Side-chain replacements in a minibinder against an SCP2 domain

The target was the SCP2 domain of hydroxysteroid dehydrogenase-like protein 2 from Xenopus laevis.

Target sequence: ASPLQETFKAIERSVNEEAVKSTQGIYQFVLSGEESGNWFLDLKNDKGGVGKGEPSTKADVVMSMDSGDFIKMFAGKMKPTMAFMSGKLKIKGDMGLALKLEKILGQMN

Starting binder sequence: SLQALKNKLSNTLDARDVVKEAKKEILAEIDSKKGKKKWRKQFDAFIKKLTKTIEKLKKQIAAAEN

The two are predicted to dock like this:
Amino acid sequence: ASPLQETFKAIERSVNEEAVKSTQGIYQFVLSGEESGNWFLDLKNDKGGVGKGEPSTKADVVMSMDSGDFIKMFAGKMKPTMAFMSGKLKIKGDMGLALKLEKILGQMN
Amino acid sequence: SLQALKNKLSNTLDARDVVKEAKKEILAEIDSKKGKKKWRKQFDAFIKKLTKTIEKLKKQIAAAEN
């Protein structure tokens, strides 16, 4: 599986009912570069989930960045806050939800 | 809805805490006085923006509860 696919598998393994309850949000990721494509993280409905493409219900936040940078960010090599402030991460929608992802990432690594 | 506002407030509070902690960690790694000042100013402005959002949400929640 590609590095990006492995990243989303790791994210999916971190999804649980507590994360859904505490977050109540849906993330749309719009990735560019070497592994371009759309992915979603649902931390609002049911037990949550990860998938390729669009979520079944409207995303609360859209996060856009280079796929290589995305992989580094989820590996803990780049803080979302820093990615955003340096211009590598574009955020449209619920900013609080987007940056809260850094807290979730800390629990993964 | 009122619950949606409460959720957004909780998430924004968490985000502000995350940014405050990131500020501490990043500034500790910067060696130059000029670089520290530049990044501190940017972090403080962002934290202020998040704080304004928090205050707005608190007012909206209070209004919805009345």

All structures and binding changes described here were computational predictions, not experimental observations.

1. N11L replaced an asparagine in the binder's first helix that hydrogen-bonded to target K100 and the backbone of target T23. The mutant was predicted to bind far worse than the starting design and was set aside. It could not be placed reliably on the target, probably because a leucine side chain cannot supply either hydrogen bond.

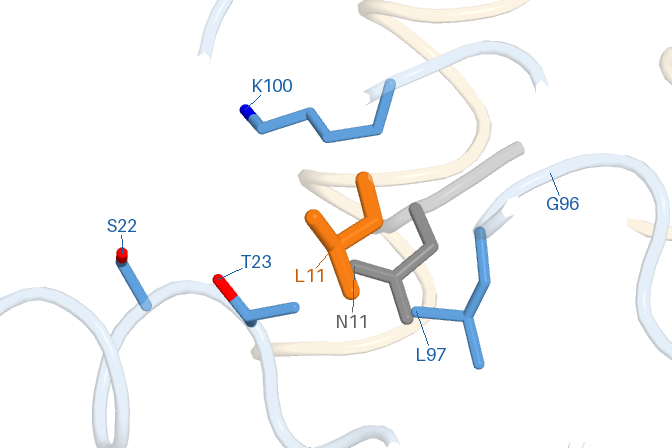
N11L beside target S22, T23, G96, L97 and K100, with the old side chain in gray, the new one in orange and target residues in blue. These views use one predicted model apiece and draw its polar contacts as dashes; a bond that most other predictions lack is treated as absent in the text.

2. In the second helix, Q42M changed a glutamine that only grazed target M85. Predicted affinity was essentially unchanged, so the starting design stayed. The methionine settled against target M85 and binder A15 reached target L99, but these contacts apparently added little.

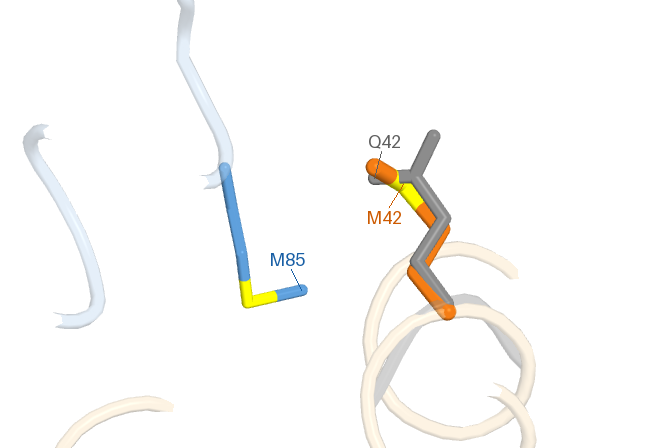
Q42M beside target M85.

3. V18Y put a large aromatic residue in place of a first-helix valine that rested on target E102. The replacement was predicted to diminish binding and was dropped. Tyrosine hydrogen-bonded to the backbone of target E102 and K103, but binder A22 and E25 lost their packing against target T81 and K79, respectively. The ring may have shifted the helix at a cost the new bonds could not repay.

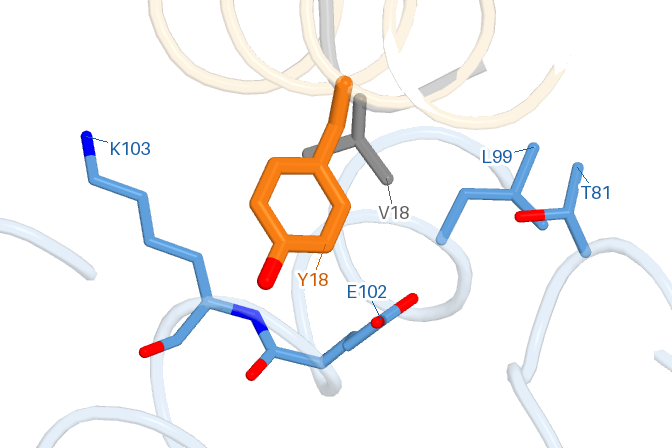
V18Y with target T81, L99, E102 and K103.

4. Q42M/F46L combined the methionine near target M85 with a replacement of second-helix F46, which lay against target F84, M95 and L99. Predicted affinity increased greatly, making this the best design so far. Leucine contacted target F84, M85 and L99, while binder F43 gained target T81 and M82. Since Q42M alone had been neutral, F46L was the likelier cause, perhaps because a smaller hydrophobic residue let the helix seat more closely.

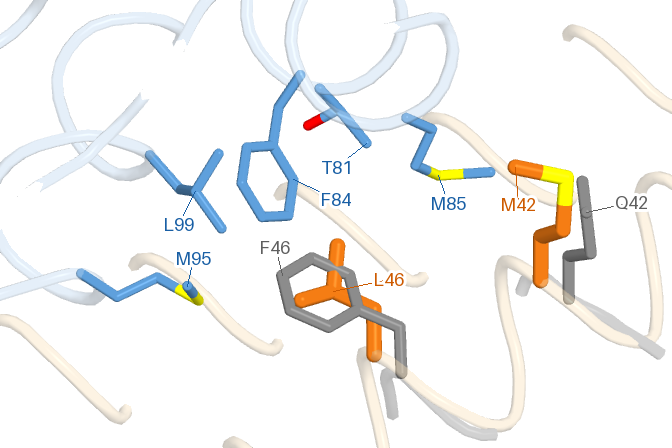
Q42M/F46L with target T81, F84, M85, M95 and L99.

5. V18I added one carbon to the valine, which now touched target E102 and K103. By the score, the mutant was slightly inferior to the best design so far, and valine was retained. Isoleucine met target K100 and E102, while binder D14 lost its salt bridge to target K103 and binder A22 left target T81. Even a little extra bulk seemed to disturb the neighbors.

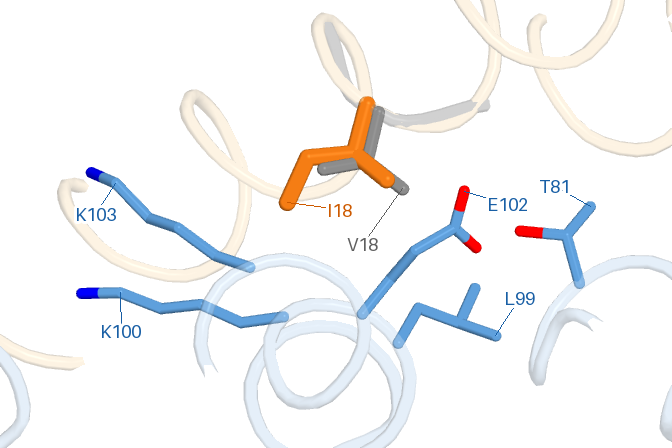
V18I with target T81, L99, K100, E102 and K103.

6. K49Y replaced a second-helix lysine lying against target M95. It was predicted to boost binding slightly and was carried forward. Tyrosine kept the same partner, and binder N11 gained contact with target L97. An aromatic face plausibly suited the methionine better than a flexible, charged chain did.

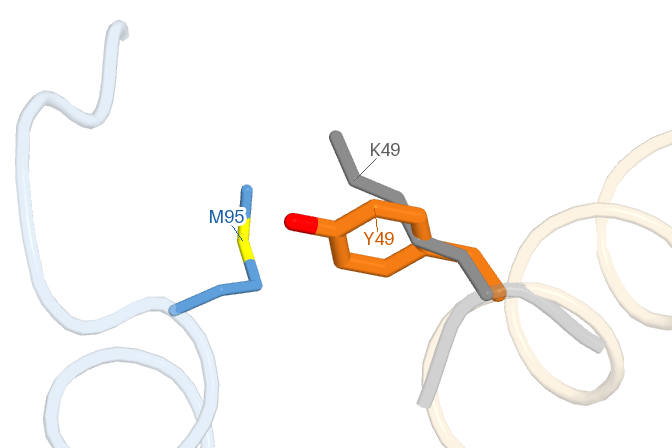
K49Y beside target M95.

7. A15G removed a first-helix methyl group that sat against target G96 and L99. The mutant was predicted to bind slightly better and became the best design so far. Glycine only brushed target G96, L99 and K100, but binder L50 now reached target M95. Although glycine usually destabilizes helices, here it may have permitted a closer approach.

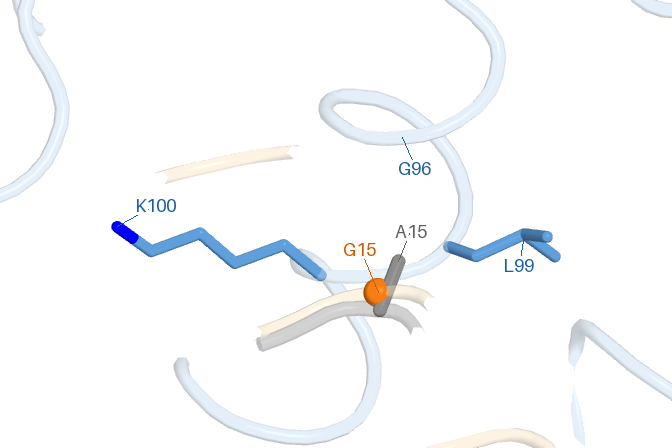
A15G with target G96, L99 and K100.

8. V18I was tried again with binder Y49 and G15 in place, the valine still touching target E102 and K103. Predicted affinity decreased, and the replacement was not kept. Isoleucine held both partners, yet the salt bridge from binder D14 to target K103 vanished again, and binder E25 and F43 lost some packing. As with tyrosine, the site appeared to lack room.

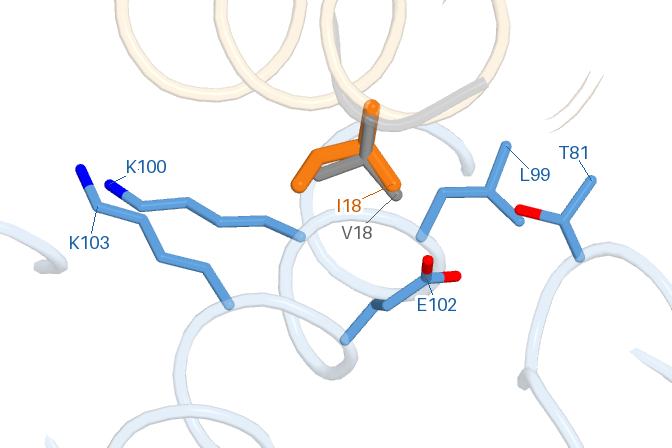
V18I among target T81, L99, K100, E102 and K103.

9. K8R/I26H altered two first-helix residues: a lysine at the fringe of target D94 and an isoleucine resting on target K79 and M82. The pair left predicted binding about level and was not adopted. Arginine remained marginal, while histidine kept only target M82. Neither position seemed very sensitive, although opposing effects could have cancelled.

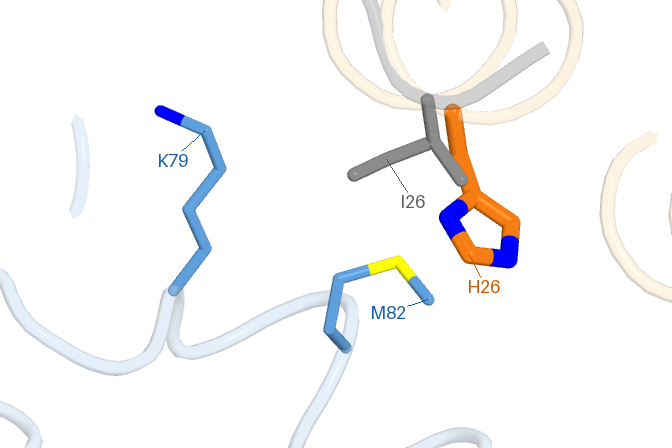
I26H with target K79 and M82.

10. W39Y/L50W changed two second-helix residues, a tryptophan covering target M82 and M85 and a leucine touching target M95. The mutant was far inferior by the score and was discarded. Tyrosine kept only target M82, whereas the new tryptophan spread over target M95, G96 and L99. Binder N11 traded its hydrogen bonds to target T23 and K100 for one to target D94. Bulk at binder position 50 may have displaced this anchor, but neither replacement was tested alone.

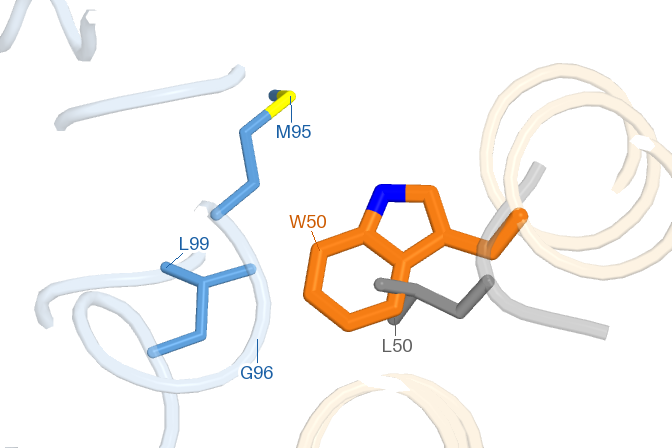
L50W with target M95, G96 and L99.

11. L46F restored phenylalanine where leucine now contacted target F84 and L99. Predicted affinity probably decreased, so leucine stayed. The ring added target M85 and M95, but binder M42, F43 and Y49 lost contact with target M85, T81 and M95, respectively. Though uncertain, the result fitted the idea that a larger residue here held its neighbors off the surface.

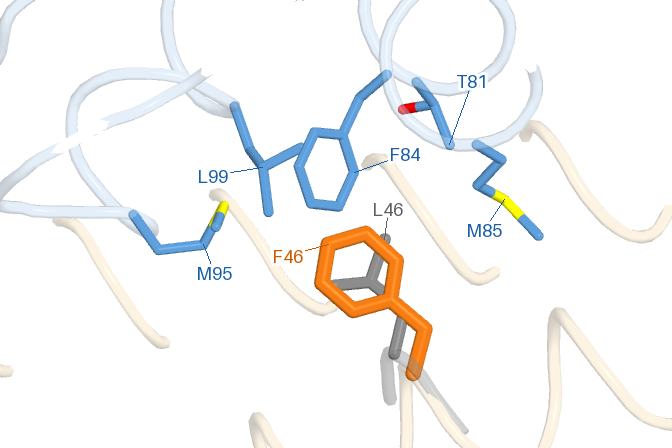
L46F with target T81, F84, M85, M95 and L99.

12. G15Y introduced a ring where glycine skimmed target G96, L99 and K100. It was predicted to diminish binding severely and was rejected. No dependable bound arrangement emerged. Given the slight preference for glycine over alanine, the likely cause was a gap too narrow for tyrosine.

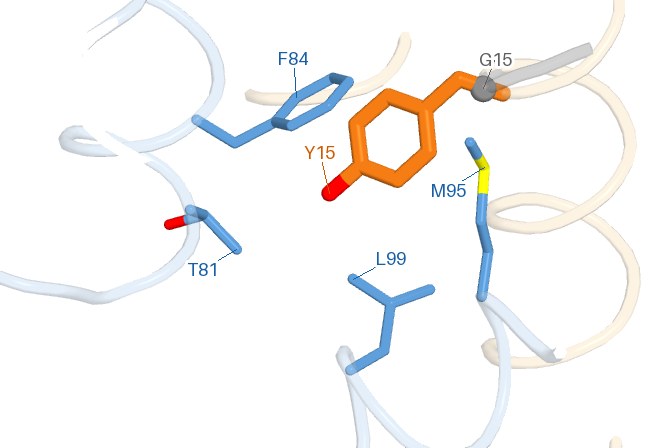
G15Y, with the old binder laid onto the new pose, near target T81, F84, M95 and L99.

13. M42K placed a charge where methionine leaned on target M85. The mutant was predicted to bind about equally well, and methionine was retained. Lysine made the same contact, presumably through the hydrocarbon part of its side chain.

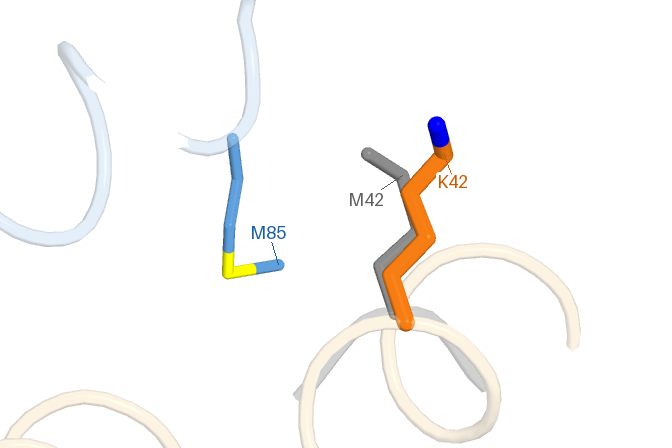
M42K beside target M85.

14. N7S shortened a first-helix residue that lay against target Q24. Predicted affinity hardly moved, and the best design so far stood. Serine made only glancing contact with target T23 and Q24, suggesting that the asparagine's packing had contributed little.

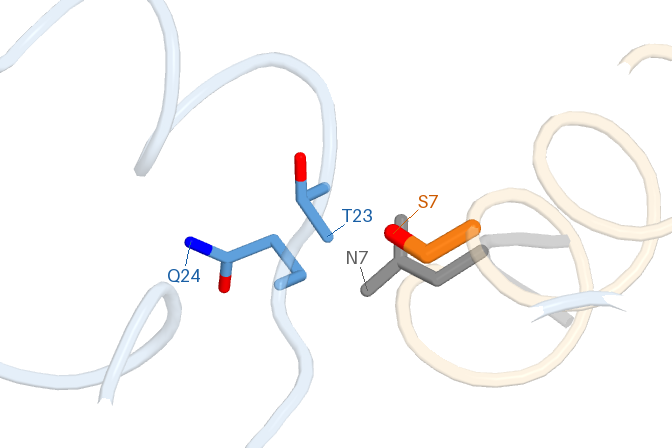
N7S with target T23 and Q24.

The best design overall was mutant 7, carrying A15G/Q42M/F46L/K49Y. It had a confidently modelled interface and was predicted to bind far better than the starting design.

Final binder sequence: SLQALKNKLSNTLDGRDVVKEAKKEILAEIDSKKGKKKWRKMFDALIKYLTKTIEKLKKQIAAAEN

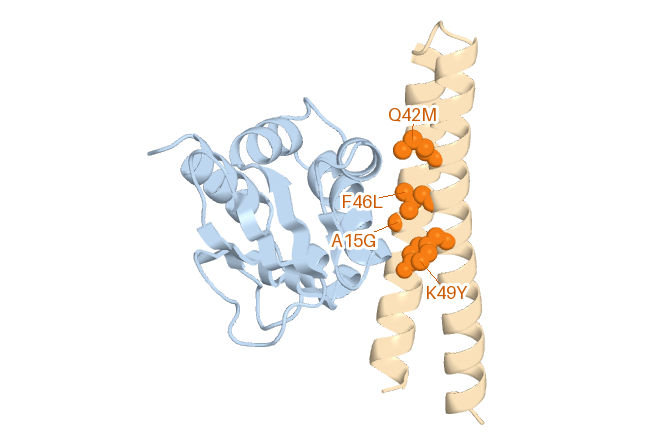
The whole final complex, with the target in pale blue, the binder in pale orange and side chains that differ from the start as orange spheres.

On the binder's first helix, the predictions favored polar anchors beside small side chains. Binder N11 hydrogen-bonded to target T23 and K100, and binder D14 formed salt bridges with target K100 and K103. Binder position 15 did best with glycine, narrowly ahead of alanine, and position 18 with valine.

On the second helix, they favored hydrophobic residues fitted to the target's methionine-rich surface. Binder W39 and F43 covered target M82 and M85, although neither was varied alone. Leucine at binder position 46 suited target F84 and L99, while binder Y49 and L50 met target M95. Binder positions 7 and 42 tolerated the alternatives tried, as did 8 and 26 when changed together. The predictions argued against losing the hydrogen bonds of binder N11, adding bulk at 15, 18 and probably 46, and making the combined replacement W39Y/L50W.